# Side-chain substitutions in a minibinder against toluene-4-monooxygenase system protein B

A leucine on an accessible β-strand marks the centre of the site examined here on bacterial toluene-4-monooxygenase system protein B. In the starting complex it served twice over, offering its backbone to a strand of the 92-residue minibinder and its side chain to a helix. Nothing was measured in a laboratory: every structure and outcome came from computational prediction.

Target sequence: MALFPISSKFDGDFVLKLVAVDSENTIDEVAAAAAEHSVGIHVADQPGKVSRARAEGATEPFPRDMKLSETGLEPTDTVEFYFSEV

Starting binder sequence: SNENIVLEIFKEVLLQHLDEIEQIPLVKGHPVGVAVKLTGDDPQDRRITFELEITIAGVIVETEAENVTFDEFKQILMERMRIAIDKVKAQQ

This is the structural model for those sequences.
Amino acid sequence: MALFPISSKFDGDFVLKLVAVDSENTIDEVAAAAAEHSVGIHVADQPGKVSRARAEGATEPFPRDMKLSETGLEPTDTVEFYFSEV
Amino acid sequence: SNENIVLEIFKEVLLQHLDEIEQIPLVKGHPVGVAVKLTGDDPQDRRITFELEITIAGVIVETEAENVTFDEFKQILMERMRIAIDKVKAQQ
Repeated sequence: MALFPISSKFDGDFVLKLVAVDSENTIDEVAAAAAEHSVGIHVADQPGKVSRARAEGATEPFPRDMKLSETGLEPTDTVEFYFSEV
Repeated sequence: SNENIVLEIFKEVLLQHLDEIEQIPLVKGHPVGVAVKLTGDDPQDRRITFELEITIAGVIVETEAENVTFDEFKQILMERMRIAIDKVKAQQ
């Protein structure tokens, strides 16, 4: 297992967060780990929606089944998460 | 900004400990989370007030400090990170 740290930023969350996850996790798994420290604590849950992830300032999200190691992110890069319709 | 300086210190300290954390058997399969909530700052004095939470493999270490310098923040973060790591190691 190789821990890969990201700076996690859920839309509407102003608390600074670093989350370290397995670099072989999918984007869905990374979003779940990030949500554990943000959703229901600092931002409201949105049941029925999916959490998507994108590189800081990007317009397009990463594919949900892409592995974190495949994203081209560097350790501690900021990853933006937001709720999207299914 | 004070937020950017805090974030850079935050990254530095996590990276310094990440190899040690990674080697703890109990950590396998658990995300590591570290959160800092800035609840006040004085940009003119370069001082912050914050709440800190470190979560490693179910161990949660929390602290807060008021009106501290960035050097004091880093020292508190280093101290609390060490406490969290030692608690996780003690559980295995």

That leucine was target L18. The binder's first strand ran alongside it, with V32, V34 and V36 forming backbone hydrogen bonds to target A20, L18 and L16, respectively. The binder's first helix covered target L16 and L18 and extended to target T76, P5 and L3, while its second strand reached target H37. Each round compared one substitution with the incumbent, the best design up to that point.

## 1. E22->F

Against the incumbent, E22->F likely lost on binding, and by a large predicted margin. Binder E22, in the first helix, had rested against target A2 and L3. With phenylalanine the binder could not be placed reliably, so no new contacts could be read. A bulky nonpolar group may be a poor replacement for a carboxylate beside the target's amino terminus.

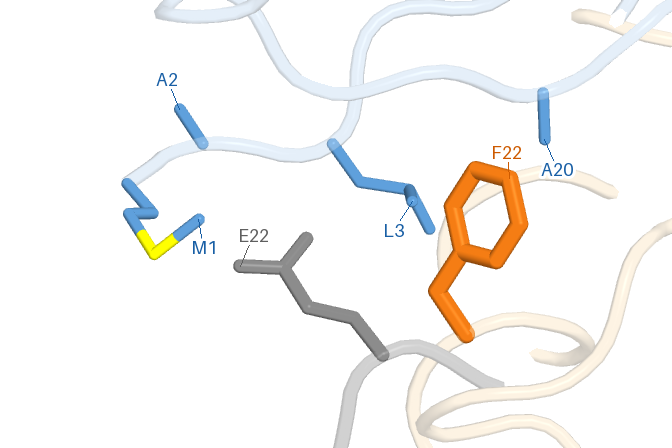
E22->F near target M1, A2, L3 and A20, with the old side chain in gray, the new one in orange and target residues in blue. Here and below, any dashes link polar atoms that lie close in one sampled model; only those that persist from model to model count as bonds in the text.

## 2. K28->V

Of the incumbent and the K28->V variant, neither was predicted to be the better binder. The lysine, in a binder loop, had lain against target M1, which the shorter valine only grazed. That contact apparently contributed little, and lysine was retained.

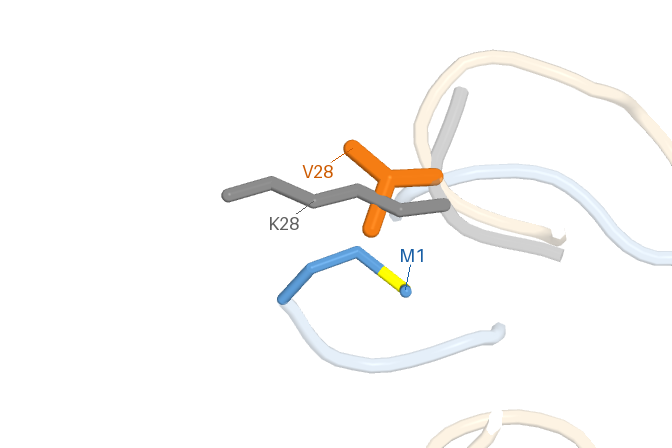
K28->V beside target M1.

## 3. P31->R

Under P31->R, interaction with the target was predicted to be disfavoured. Arginine kept this loop position's contact with target A33 and added a salt bridge to target E36, but binder E3 lost touch with target L16. Proline restricts the backbone, and an exposed ion pair may not have repaid the introduction of a flexible, charged residue just before the pairing strand.

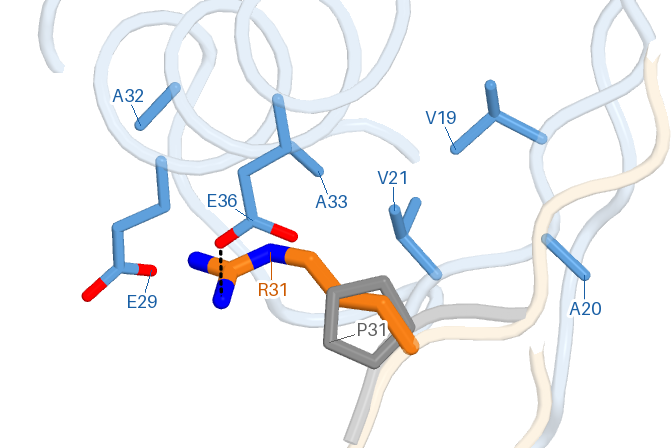
P31->R with target V21, A33, E36 and their neighbours.

## 4. E3->R

Carrying E3->R, the modelled complex appeared more stable than the incumbent. Near the start of the first helix, arginine preserved the glutamate's contact with target L16 and added a hydrogen bond to the backbone of target F14. Binder L7 also came against target L16. The gain could have reflected these additions or simply the removal of an acidic group from beside a hydrophobic side chain. The variant became the incumbent.

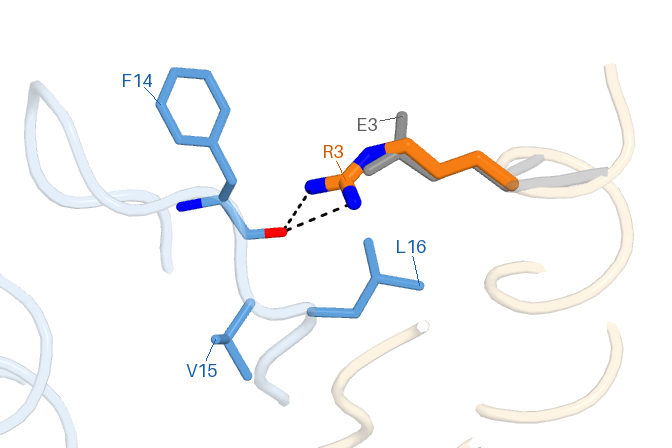
E3->R with target F14, V15 and L16.

## 5. E22->M

For E22->M, the computed binding verdict was strongly unfavourable. In the incumbent, binder E22 touched target L3 and formed a hydrogen bond to its backbone; with methionine, no dependable arrangement of the complex emerged. Since a flexible nonpolar chain fared as poorly as an aromatic ring, the position probably needed glutamate's polarity or charge.

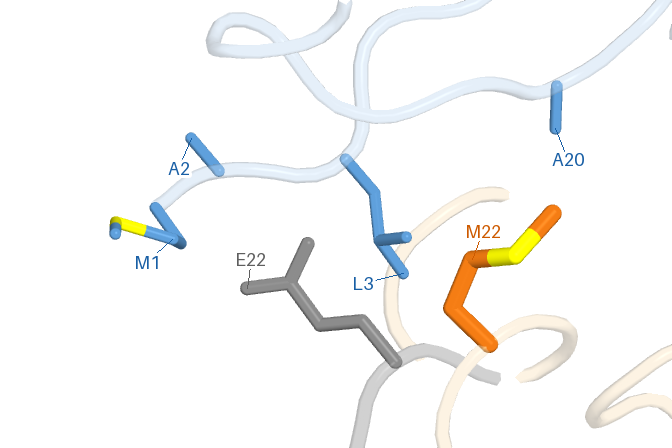
E22->M near target M1, A2, L3 and A20.

## 6. K11->I

K11->I was predicted to lose to the incumbent on binding. From the first helix, lysine had contacted target L18 and T76 and donated a hydrogen bond to the T76 backbone. Isoleucine kept both contacts but could not make the bond, and binder L7 parted from target L16. Lysine's combination of a nonpolar stem and a polar tip seemed the better match here.

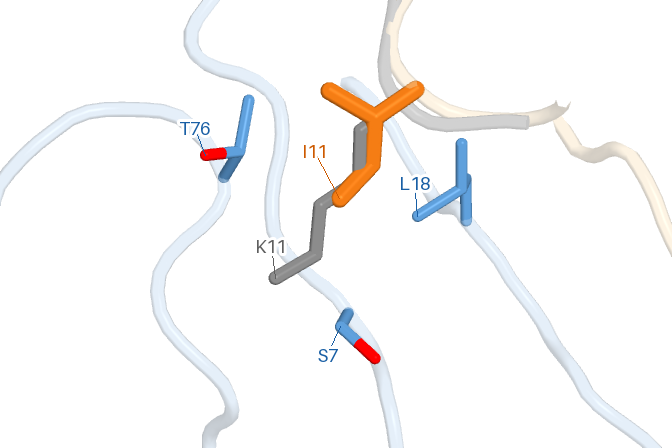
K11->I with target S7, L18 and T76.

## 7. G33->L

Between the incumbent and the G33->L variant, the prediction preferred neither. Glycine, in the first strand, had scarcely reached target L18 and H37, whereas leucine lay against target K17 and H37. Binder P31 gained a contact with target V21, but binder A35 lost its contact with target K17. These changes may have offset one another, and glycine stayed.

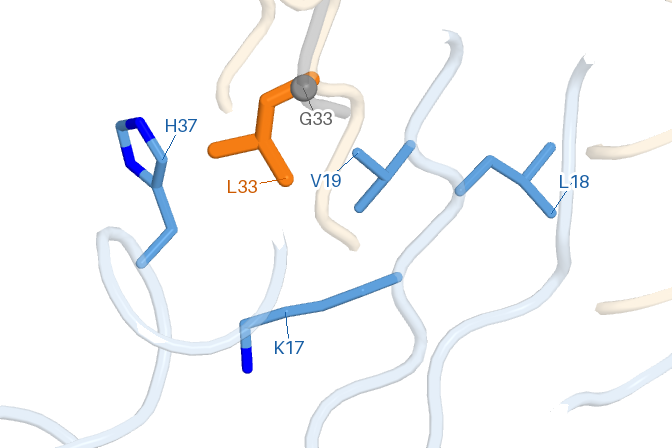
G33->L with target K17, L18, V19 and H37.

## 8. V36->I

Under V36->I, the modelled interaction was essentially unaffected. Both residues made the same backbone hydrogen bond with target L16. Both are also β-branched and well suited to a strand, which plausibly made the extra carbon immaterial. The incumbent stood.

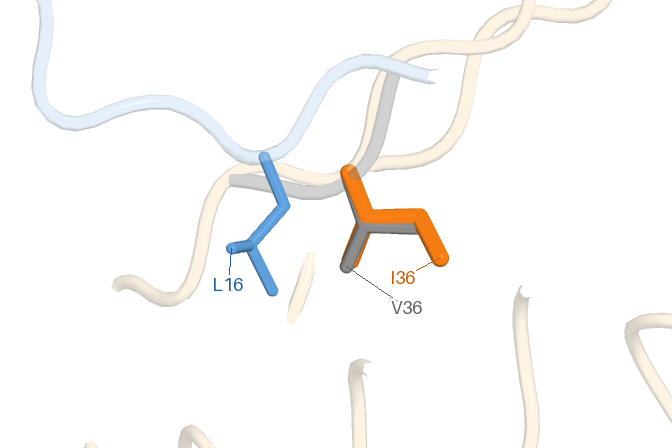
V36->I beside target L16.

## 9. F10->M

With F10->M, the predicted complex appeared more stable than the incumbent. Methionine, in the first helix, met the same target residues as phenylalanine: L16, K17 and L18. Elsewhere, binder P31 gained target V21 as a neighbour and binder L7 lost target L16. The contacts did not clearly explain the improvement, although a flexible side chain may fit over the target strand more easily than a rigid ring. The substitution was carried forward alongside E3->R.

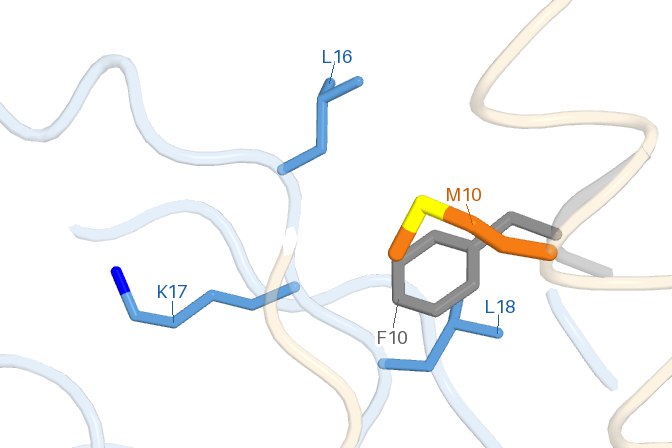
F10->M with target L16, K17 and L18.

## 10. V32->Y

The predicted binding verdict on V32->Y was unfavourable. Tyrosine maintained the first strand's backbone hydrogen bond with target A20 and added side-chain contacts with target L3 and A20. However, binder M10 withdrew from target K17, and binder P31 from target V21. Accommodating the large ring may have disturbed the surrounding fit.

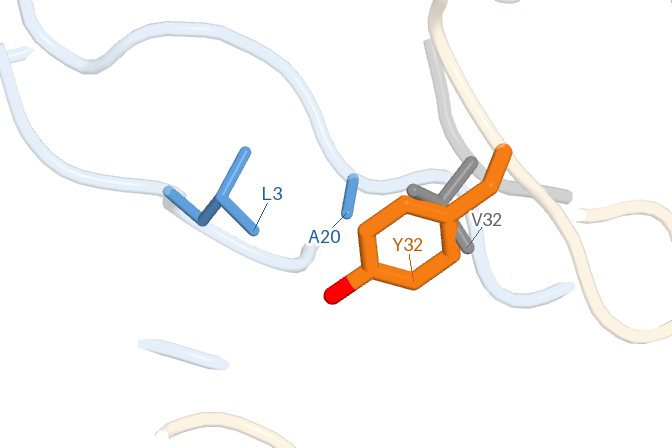
V32->Y with target L3 and A20.

## 11. T55->E

Against the incumbent, T55->E tied on predicted binding. Threonine, in the second strand, had leaned on target H37. Glutamate kept that contact and added a hydrogen bond to the histidine, but brought its negative charge close to target E36. Repulsion may have cancelled the benefit, and the substitution was not kept.

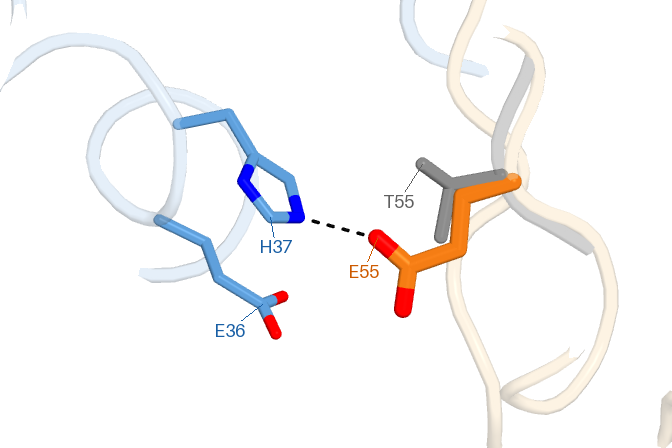
T55->E with target E36 and H37.

## 12. L14->I

Of the incumbent and the L14->I variant, neither was expected to bind better. Isoleucine retained this helix position's contact with target L18 and also reached target P5, while binder K11 lost target L18 and binder P31 lost target V21. The isomer seemed merely to redistribute hydrophobic packing, and leucine remained.

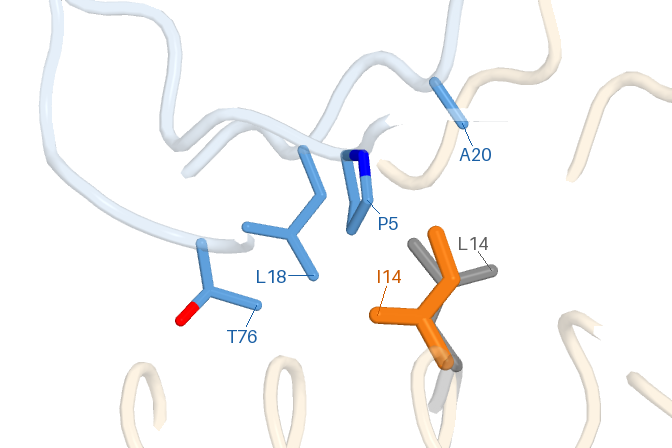
L14->I with target P5, L18, A20 and T76.

## 13. P31->F

Under P31->F, interaction with the target was computed to be about unchanged. Proline had touched target V21 and A33; phenylalanine touched target V19, A33 and H37, while binder T55 lost its hold on that histidine. Set beside the arginine result, this suggested that the loop accepted a nonpolar replacement more readily than a charged one. Proline was retained.

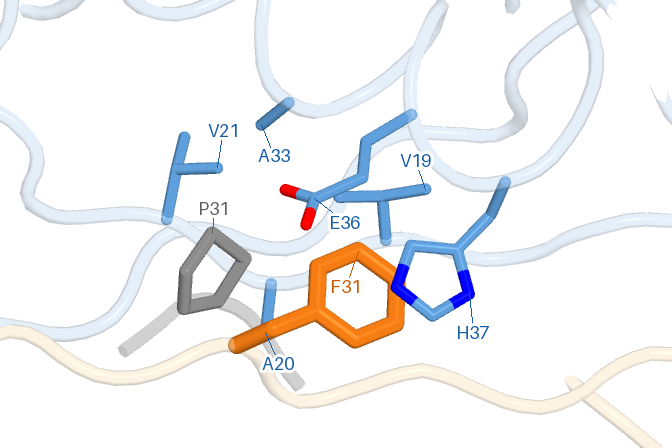
P31->F with target V19, V21, A33, H37 and nearby residues.

## 14. V34->R

Carrying V34->R, the modelled complex appeared far less stable than the incumbent. The backbone hydrogen bond with target L18 survived, although binder M10 lost contact with target K17 and binder P31 with target V21. These modest changes did not account for so large a drop. One possibility was that a long, charged side chain in the middle of the pairing strand upset the binder's own packing.

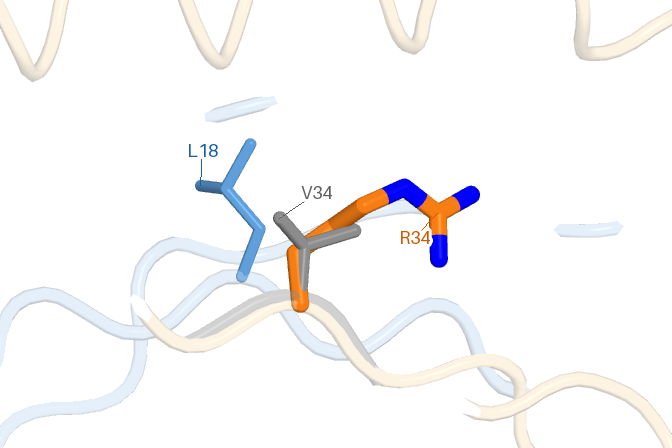
V34->R beside target L18.

## 15. V32->I

For V32->I, the computed binding verdict was neutral. Like tyrosine, isoleucine kept the backbone bond to target A20 and added contacts with target L3 and A20, but its smaller, β-branched shape was apparently easier to accommodate. Binder P31 left target V21, and binder E22 gained a contact with target A2 while losing its hydrogen bond to target L3. That bond alone was therefore unlikely to explain the importance of E22. Valine stayed.

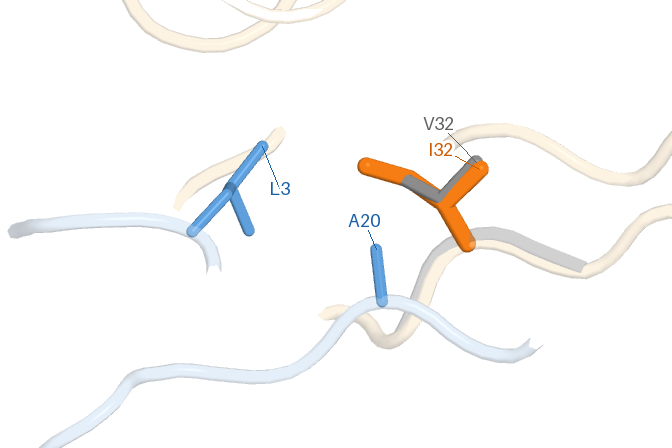
V32->I with target L3 and A20.

## 16. R3->V

R3->V was predicted to tie with the incumbent on binding. Valine remained against target L16 but gave up the hydrogen bond to the backbone of target F14. The earlier gain at this position thus probably owed more to removing glutamate than to forming that bond. Arginine was kept.

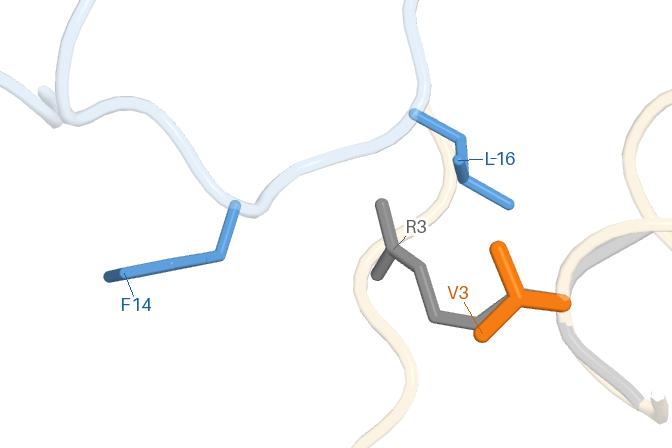
R3->V with target F14 and L16.

## 17. L38->M

Neither the incumbent nor the L38->M variant emerged as the better predicted binder. Leucine and methionine alike only brushed target L16 from this first-strand position, which seemed too peripheral for a conservative exchange to matter. The incumbent was unchanged.

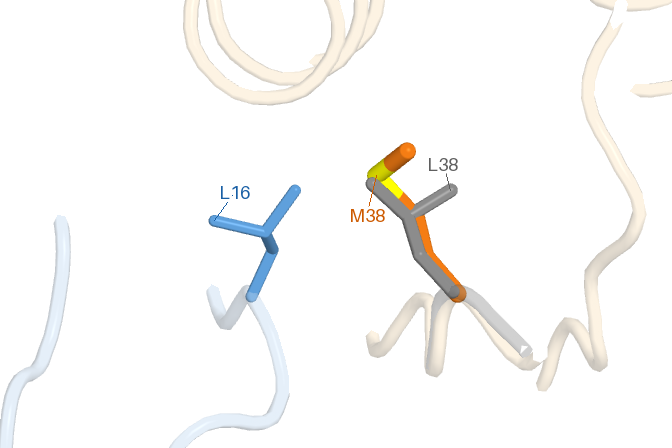
L38->M beside target L16.

## 18. K37->E

Under K37->E, the predicted interaction was essentially unaffected. Both side chains extended from the first strand to lie against target V15, and the variant added a contact between binder E22 and target A2. Tolerance of a charge reversal suggested that the terminal charge mattered little here. The substitution was not adopted.

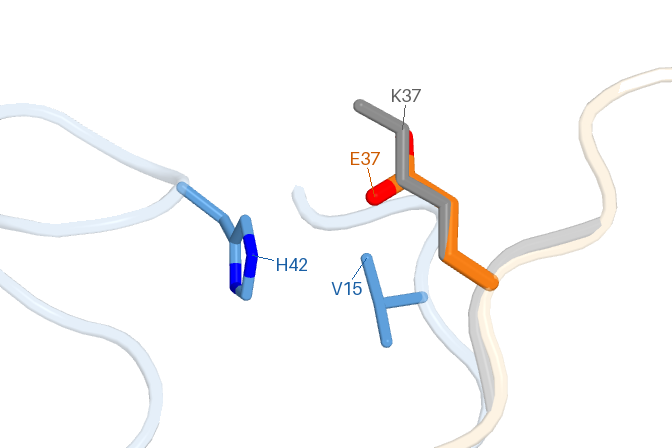
K37->E with target V15 and H42.

## The resulting design and the target's preferences

The best design overall carried E3->R and F10->M. Its interface was modelled with confidence, and it was predicted to bind far better than the starting design.

Final binder sequence: SNRNIVLEIMKEVLLQHLDEIEQIPLVKGHPVGVAVKLTGDDPQDRRITFELEITIAGVIVETEAENVTFDEFKQILMERMRIAIDKVKAQQ

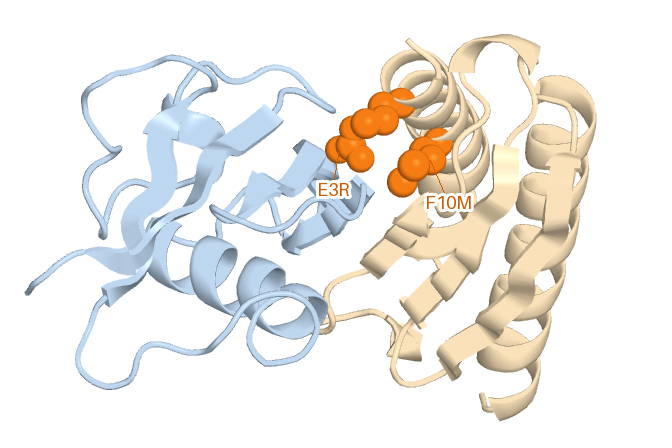
The whole final complex, with the target in pale blue, the binder in pale orange and the side chains from E3->R and F10->M as orange spheres.

The predictions favoured a binder that paired a strand with target L16, L18 and A20 and covered the adjoining hydrophobic surface with a helix. On the strand, binder positions 32, 34 and 36 were well served by compact, β-branched residues. Isoleucine could stand in for valine at 32 or 36, whereas tyrosine at 32 and especially arginine at 34 were choices to avoid, even though their backbone bonds persisted. In the preceding loop, position 31 did better with proline or phenylalanine than with arginine.

On the binder's helix, the predictions favoured methionine over phenylalanine at 10, accepted leucine or isoleucine at 14, and preferred arginine to glutamate at 3, where valine served about as well as arginine. Binder V6, L15 and L18 completed the nonpolar face but were not varied. Two charged residues were worth preserving: K11, which reached the backbone of target T76, and above all E22, beside the target's amino terminus, where both nonpolar replacements were heavily penalised.

Binder positions 28, 33, 37, 38 and 55 were indifferent to the single alternative tried at each. Added contacts did not reliably improve predicted binding, which appeared to depend more on an undisturbed strand pairing, a well-fitted hydrophobic centre and polar side chains at binder positions 11 and 22.